Nanobody edits against a HicA family toxin

The target is a bacterial HicA family toxin from a type II toxin-antitoxin system.

Target sequence: MTSGLPVLSGRKVVRILEKFGWQVVRQSSSHIIMVKEGEAVTLSVPDHYEVAKGTLRSLIRSAGLTVEQFVSAI

Starting nanobody, numbered sequentially along the chain: QVQLQESGGGLVQAGGSLRLSCAASGSITDDTLVGWYRQAPGKQREFVAISTDERILYAGSVKGRFTISRDNAKNTVYLQMNSLEPEDTAVYYCNVFENQVKYWGQGTQVTVSA

Predicted structure:
């Protein structure tokens, strides 16, 4: 746990990303879509009870964050 | 696959207005996230306006001056730009996000002179 990503739901991931200025612009049954002012990237967060670690790493990178920055905001 | 073509850019004096259009080759539906982004020289591309079936969101710097709209029957997205300022000078890109894929147009230049 101290060196890796924890298990997080999609909704928890969204709440963490909101702390970094990402905003939800659409929710579907399977994905939550987020954008951020100043960023061209659009994030698509799976709305699952558990987000796969590889997917989470990709979201963190796309959000312009290090794993350390993301984890510190949990 | 969606292909996008912007039009309506040009040179305008500060305080003026322009209307941008974006023609999409594929169907735009209520499920389609549509948007406008811009890129000024030496800067990263940034969002300007985004429209979904749930909400419309504007960048703070354009709020109250710009209006995004769409006509799904015509597969067209619009950006009405009023009270233009020199800081609005940029290449404006239409964007569609569908099925987790982001599609971009070629861009149209907007230049606002003092």
């Amino acid at each position: 746990m101290t060196s890796g990503l924890p298990v997080l739901s999609g909704r928890k991931v969204v709440r963490i990303l909101e702390k970094f200025g990402w905003q939800v612009v659409r929710q579907s049954s399977s994905h939550i879509i987020m954008v951020k002012e100043g960023e061209a990237v659009t994030l698509s967060v799976p709305d699952h009870y558990e987000v796969a670690k590889g997917t989470l790493r990709s979201l963190i990178r796309s959000a312009g964050l290090t794993v350390e920055q993301f984890v510190s905001a949990i | 696959q969606v292909q996008l073509q912007e039009s309506g850019g040009g040179l305008v004096q500060a305080g003026g207005s322009l209307r941008l259009s974006c023609a999409a080759s594929g169907s735009i539906t209520d499920d389609t996230l549509v948007g406008w982004y811009r890129q000024a020289p030496g800067k990263q591309r940034e969002f300007v306006a985004i429209s979904t079936d749930e909400r419309i969101l504007y960048a703070g710097s354009v709020k109250g001056r710009f209006t995004i709209s769409r006509d799904n029957a015509k597969n067209t997205v619009y950006l009405q730009m009023n009270s233009l300022e020199p800081e609005d000078t940029a290449v404006y890109y239409c964007n569609v996000f569908e099925n987790q894929v982001k599609y971009w147009g070629q861009g149209t230049q907007v230049t606002v002179s003092a």

All structures and binding outcomes here are computed predictions, not measurements.

Trial 1. Summary for F97L with K102L: a predicted setback. In the starting binder's CDR3, Phe97 rests against target Ile33 and Thr42, while Lys102 hydrogen-bonds to target Thr42 and the backbone of Ala40. The variant cannot be placed on the target with confidence, so its contacts are unknown. Leucine is smaller than phenylalanine and lacks lysine's polar tip, so either edit could be responsible. The starting design remains the parent sequence.

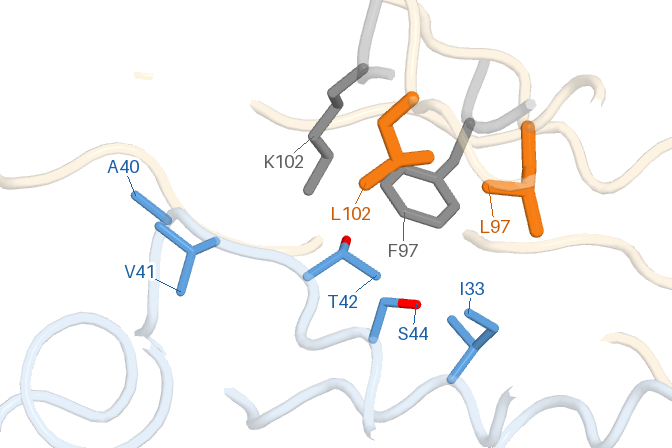
F97L and K102L near target Ile33, Ala40 and Thr42, with old side chains in gray, new ones in orange and target residues in blue. Only one of the repeated predictions is pictured each time, with dashes for its possible hydrogen bonds; some don't hold up in repeat predictions, and the text doesn't count them.

Trial 2. As modelled, D31E and E54Q in the binder greatly strengthen binding to the target. In CDR1, Glu31 still lies against target Arg26 but lacks the salt bridge and backbone hydrogen bond that Asp31 makes. In CDR2, Gln54 keeps Glu54's contact with target Arg26 and its hydrogen bond to the Gln27 backbone. Binder Arg55 gains a hydrogen bond to target Gln23, while binder Ile50 leaves target Val35. These shifts do not readily explain so large a gain, though removing a charge may ease crowding among the binder's acidic residues. Both edits enter the parent sequence.

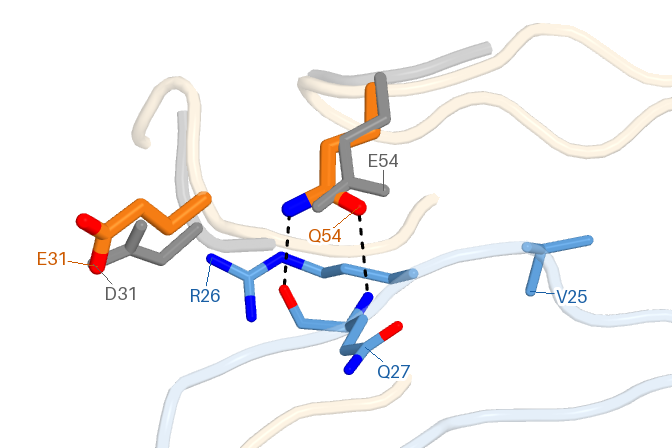
D31E and E54Q with target Val25, Arg26 and Gln27.

Trial 3. E31W with K102H against this target: predicted to be unfavorable. Despite its size, binder Trp31 only grazes target Arg26. Binder His102 keeps a hydrogen bond to target Thr42 but loses lysine's packing there and its bond to the Ala40 backbone. Binder Gln100 also stops resting against target His31. Both rings seem to fit less well than the flexible chains they replace, and neither is kept.

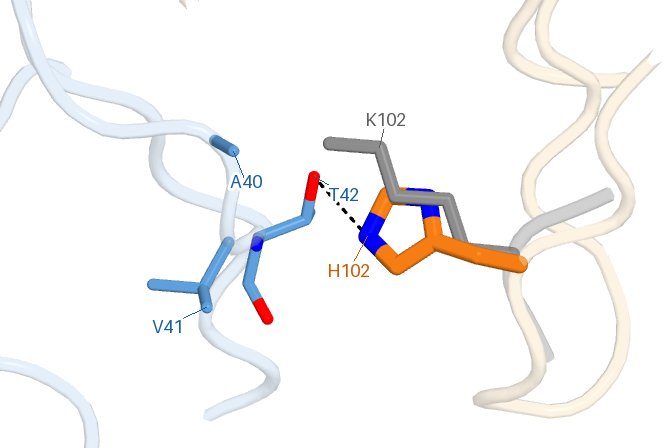
K102H beside target Ala40, Val41 and Thr42.

Trial 4. D53Y, applied to the parent sequence, yields a looser predicted binder. Asp53 in CDR2 forms a salt bridge with target Arg26, whereas tyrosine only leans against that arginine. A ring can lie along an arginine side chain, but here that appears to be a poor substitute for an opposite charge. Asp53 stays.

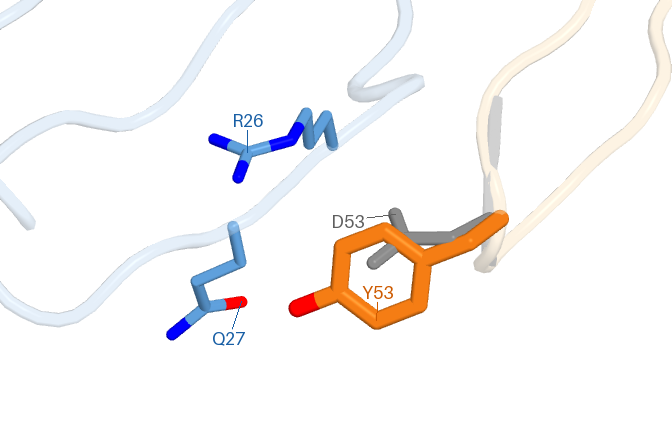
D53Y with target Arg26 and Gln27.

Trial 5. Summary for R55Q: a setback in predicted binding. Arg55 in CDR2 hydrogen-bonds to target Gln23 and the Val24 backbone. Glutamine bonds to the backbone of target Val24 and Val25 and touches Val25, and binder Ile50 regains target Val35, but the link to Gln23 is gone. Arginine's reach or charge probably matters more than these replacement contacts. The edit is dropped.

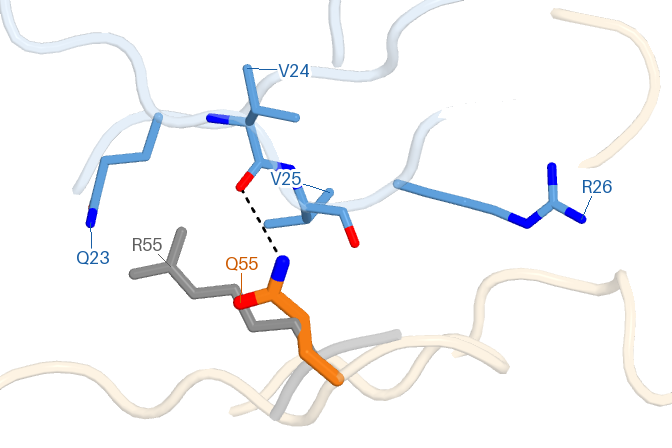
R55Q along target Gln23, Val24, Val25 and Arg26.

Trial 6. D53Y and L57Y in the binder are predicted to weaken binding sharply. In the parent sequence, Asp53 pairs with target Arg26, and Leu57 in CDR2 covers target Gln23 and Val25. The variant has no reliable modelled position on the target. D53Y alone costs less in trial 4, which suggests that Tyr57 adds to the damage, perhaps through its bulk. Neither edit is kept.

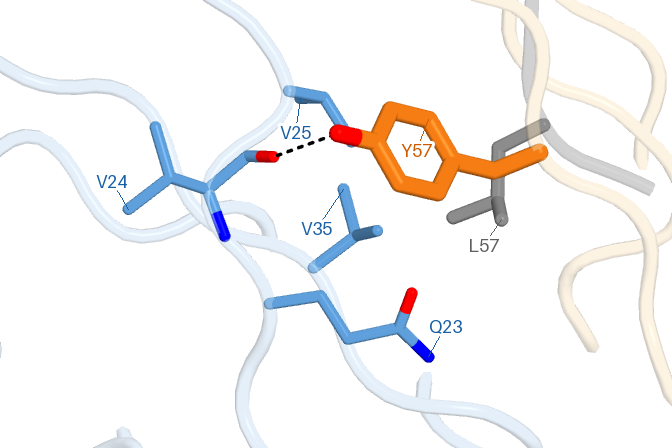
L57Y near target Gln23, Val25 and Val35.

Trial 7. K102Q against this target: favorable, by prediction. Binder Gln102 preserves lysine's hydrogen bonds to target Thr42 and the Ala40 backbone, along with the packing against Thr42, and adds a bond to the Thr42 backbone. An amide can both donate and accept hydrogen bonds, whereas lysine's tip only donates, which plausibly suits the exposed backbone of this target loop. K102Q joins the parent sequence.

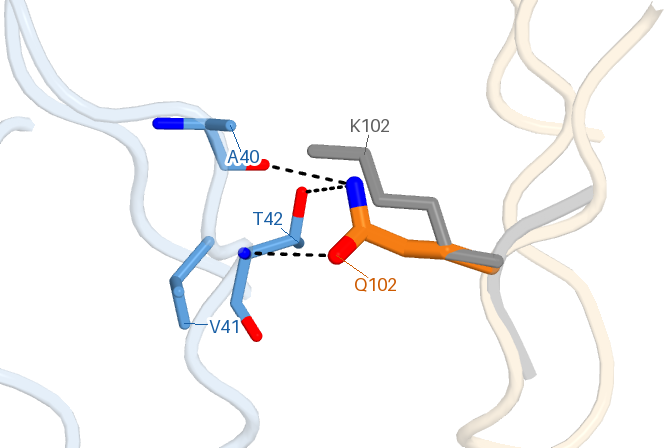
K102Q beside target Ala40, Val41 and Thr42.

Trial 8. L33I and I50L, applied together, yield a binder expected to hold the target more loosely. At binder position 33 in CDR1, isoleucine keeps leucine's contact with target Ile33 and also reaches Arg26. In CDR2, Leu50 touches target Val25 just as Ile50 does. The losses are in the binder's framework, where Glu46 leaves target Gly38 and Phe47 leaves target Val35 and Lys36, although binder Trp104 picks up target Ala40. The changed branching may shift how the framework sits. The parent sequence is unchanged.

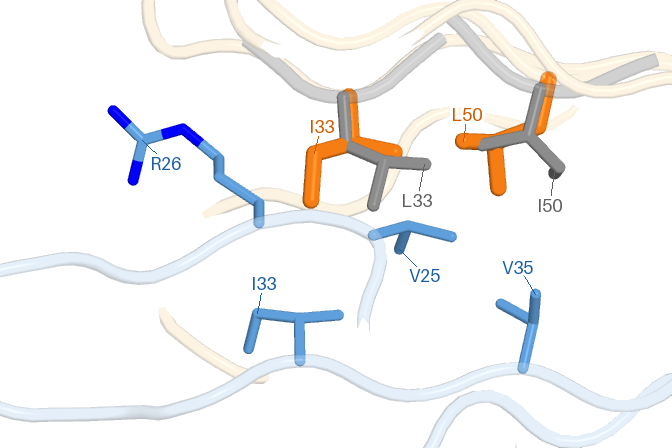
L33I and I50L among target Val25, Arg26, Ile33 and Val35.

Trial 9. Summary for T52V with Q54N: a large predicted setback. Valine resembles binder Thr52 in shape and keeps its packing against target Val25 and Arg26, but has no hydroxyl to bond with the Val25 backbone. The shorter Asn54 loses Gln54's hold on target Arg26 and the Gln27 backbone. Binder Arg55 also lets go of target Gln23, and a new salt bridge from binder Glu31 to target Arg26 does not rescue the design. Lost bonds to the target strand are a likely cause, and both edits are discarded.

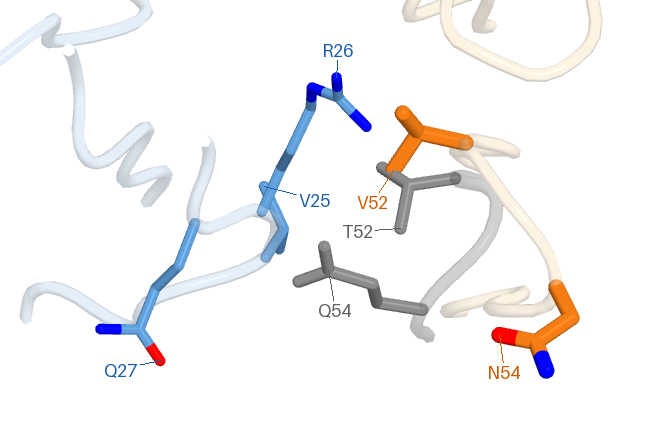
T52V and Q54N with target Val25, Arg26 and Gln27.

Trial 10. In the prediction, E31D and Q102G in the binder weaken binding to the target. Binder Asp31 recovers its salt bridge with target Arg26, giving up a backbone hydrogen bond that Glu31 makes in the current parent sequence. Gly102 has no side chain to replace glutamine's bonds to target Ala40 and Thr42, and binder Gln100 loses a hydrogen bond to target Ser44. The CDR3 losses look the likelier cause, though the edits are not separated. Neither is carried forward.

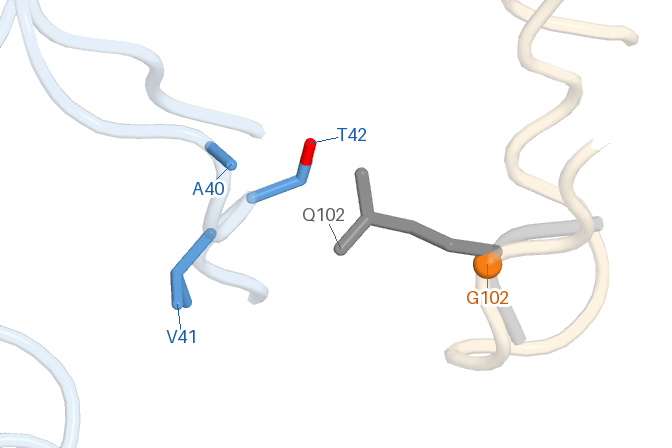
Q102G beside target Ala40, Val41 and Thr42.

Trial 11. T52R with A59Q against this target: strongly unfavorable in the model. Binder Thr52 sits against target Val25 and Arg26, while Ala59 in CDR2 only brushes target Glu37. No dependable complex emerges for the variant. Arginine at 52 would remove the hydroxyl and put a long, positive side chain beside target Arg26, a plausible problem, but Gln59 may contribute too. The parent sequence stands.

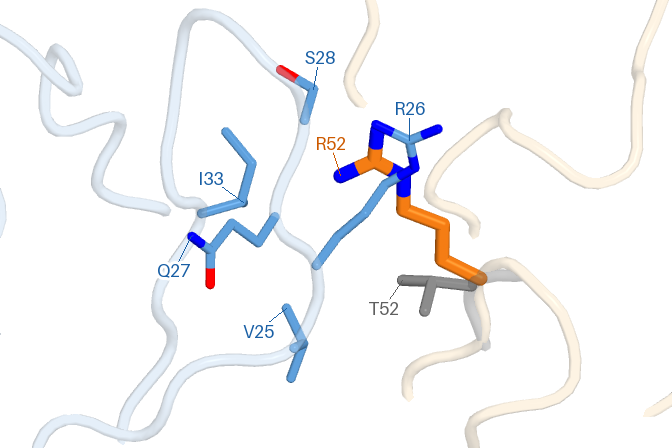
T52R near target Val25, Arg26 and Gln27, with the variant laid onto the parent sequence's pose.

Trial 12. L33I and A59P, applied to the parent sequence, yield a tighter predicted binder. Binder Ile33 again adds target Arg26 to its contact with target Ile33, and binder Pro59 sits more fully against target Glu37 than alanine does. Proline may also stiffen the backbone. The gain comes despite lost contacts between binder Leu57, Gly60 and Phe97 and target Val25, Glu37 and Ser44, respectively. L33I also appears in the weaker design of trial 8, so its partner edit seems to matter, and its own effect is unknown. Both edits are carried forward.

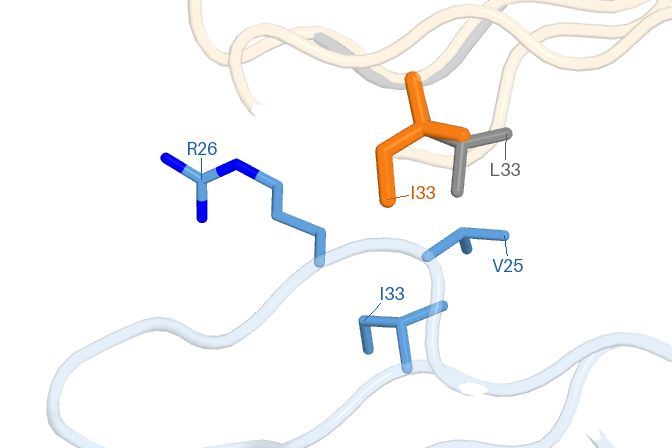
L33I with target Val25, Arg26 and Ile33.

Trial 13. Summary for T52H: a major setback in predicted binding. Binder His52 touches target Arg26 but loses threonine's packing and backbone hydrogen bond at target Val25. Around it, binder Asp53 loses its salt bridge, and binder Glu31 and Gln54 no longer lie against target Arg26, although Glu31 gains a backbone bond to it. The ring seems to disturb the whole cluster around that arginine. Thr52 stays.

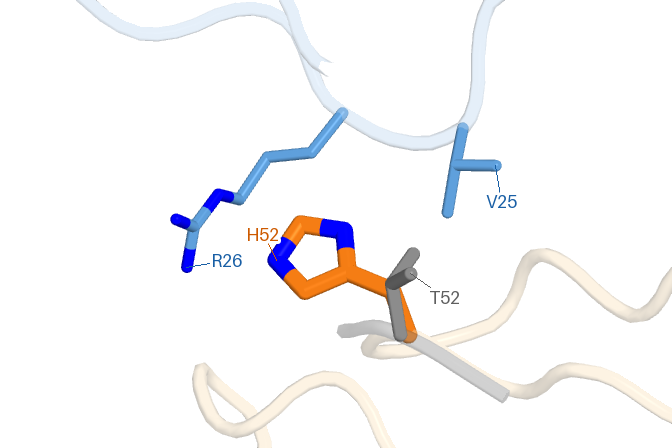
T52H beside target Val25 and Arg26.

Trial 14. D53T and L57I in the binder are computed to weaken binding to the target. Binder Thr53 makes only glancing contact with target Arg26 in place of the salt bridge. Binder Ile57 keeps target Gln23 and adds Val25, and binder Glu31 gains a backbone hydrogen bond to target Arg26. In line with trial 4, the missing charge probably outweighs these additions. Neither edit is kept.

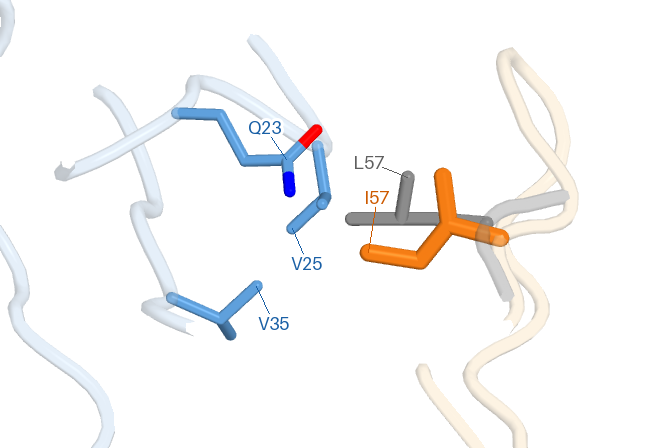
L57I near target Gln23, Val25 and Val35.

Trial 15. I50L with D53Q against this target: predicted to be highly unfavorable. Binder Leu50 trades target Val25 for Val35, and the neutral Gln53 finds no lasting contact to replace the salt bridge with target Arg26. Binder Arg55 also loses its bond to target Gln23. Both edited positions have featured in earlier setbacks, so their costs may be adding up. The parent sequence is retained.

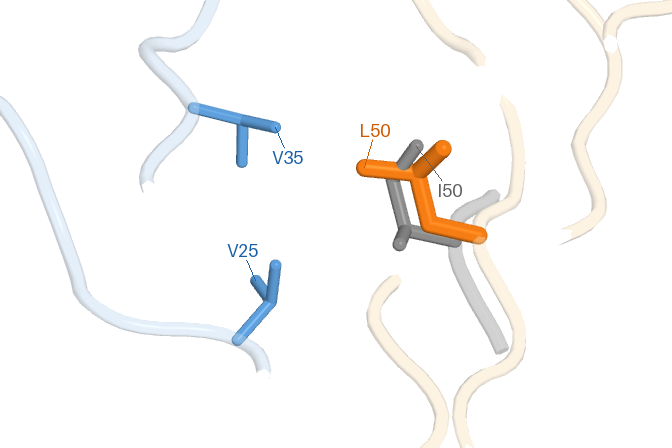
I50L with target Val25 and Val35.

Trial 16. F97T, applied to this binder, yields a looser modelled hold on the target. Phe97 spans target Ile33 and Thr42, while the small, polar threonine stays in touch with neither. Binder Gln102 also loses its hydrogen bonds to target Thr42, though binder Gln100 settles against target Ser44. The ring probably both covers this patch and helps position the rest of CDR3. Phe97 stays.

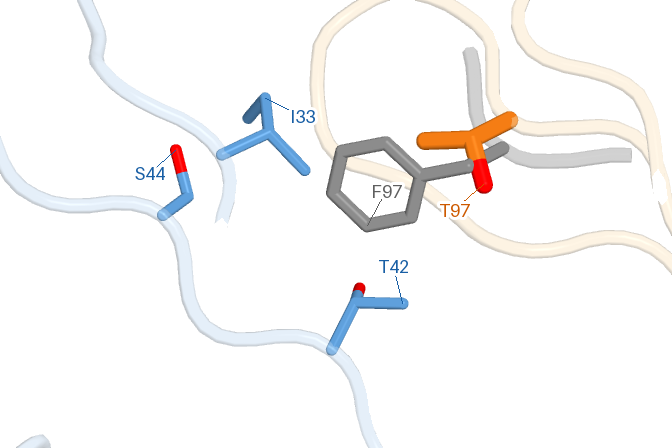
F97T near target Ile33, Thr42 and Ser44.

Trial 17. Summary for D53Y with R55L: a large computed setback. Binder Tyr53 again swaps the salt bridge for simple contact with target Arg26. Binder Leu55 touches target Val25 but cannot make arginine's hydrogen bonds to Gln23 and the Val24 backbone. Binder Glu31 forms a salt bridge with target Arg26, which evidently does not compensate. Losing polar links at both ends of this stretch of strand may explain the size of the drop. Both edits are dropped.

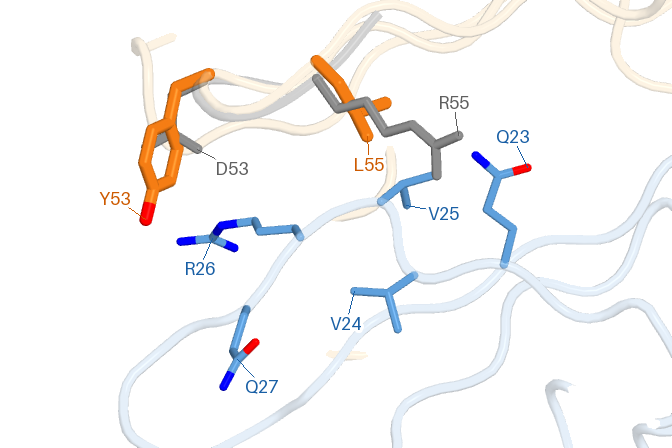
D53Y and R55L along the target strand from Gln23 to Gln27.

Trial 18. By prediction, T52L in the binder greatly weakens binding to the target. Leucine is bulkier than threonine and cannot supply its hydrogen bond to the target Val25 backbone. The variant's placement is too uncertain to read contacts from, but the result fits the other replacements at 52, all of which lack the hydroxyl. The edit is not kept.

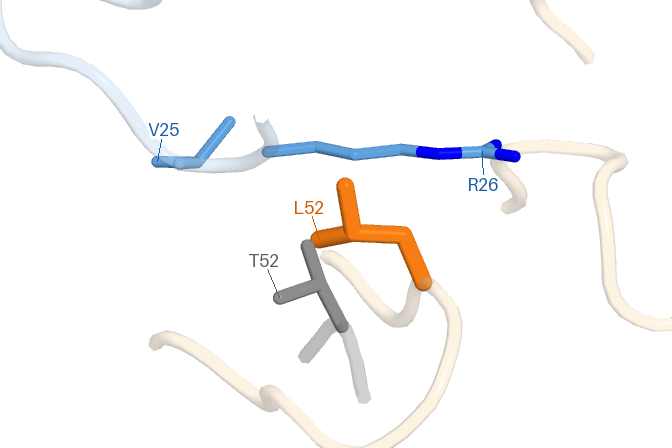
T52L beside target Val25 and Arg26.

The best design overall comes from trial 12. It carries D31E, L33I, E54Q, A59P and K102Q, has a confidently modelled interface, and is predicted to bind far better than the starting nanobody.

Final sequence: QVQLQESGGGLVQAGGSLRLSCAASGSITDETIVGWYRQAPGKQREFVAISTDQRILYPGSVKGRFTISRDNAKNTVYLQMNSLEPEDTAVYYCNVFENQVQYWGQGTQVTVSA

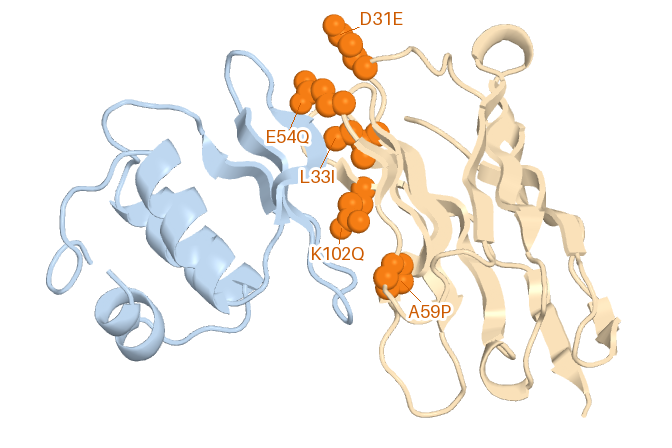
The whole final complex, with the target in pale blue, the binder in pale orange and side chains that differ from the start as orange spheres.

What the predictions favor is, above all, a close polar match between the binder's CDR2 and the target strand from Gln23 to Gln27. Binder position 52 wants threonine, small and able to bond to the target Val25 backbone. Position 53 wants a negative charge facing target Arg26, and position 55 wants arginine reaching target Gln23 and the Val24 backbone. Binder Glu31 and Gln54, favored as a pair, also lie against target Arg26.

At the target's Ala40 to Thr42 loop, the predictions favor glutamine at binder position 102, with a large hydrophobic ring at 97 covering target Ile33 and Thr42. Binder Tyr37, Arg45, Glu46 and Phe47 line the target from Val35 to Ala40, though none is tested by an edit. Binder Ile33 and Pro59 are supported only together, and the case for keeping Ile50 and Leu57 also rests on paired edits.

The predictions argue against replacing binder Thr52, neutralizing Asp53, shortening Arg55 or shrinking Phe97. They also give no reason to chase a salt bridge from binder position 31, which appears in several of the weaker designs.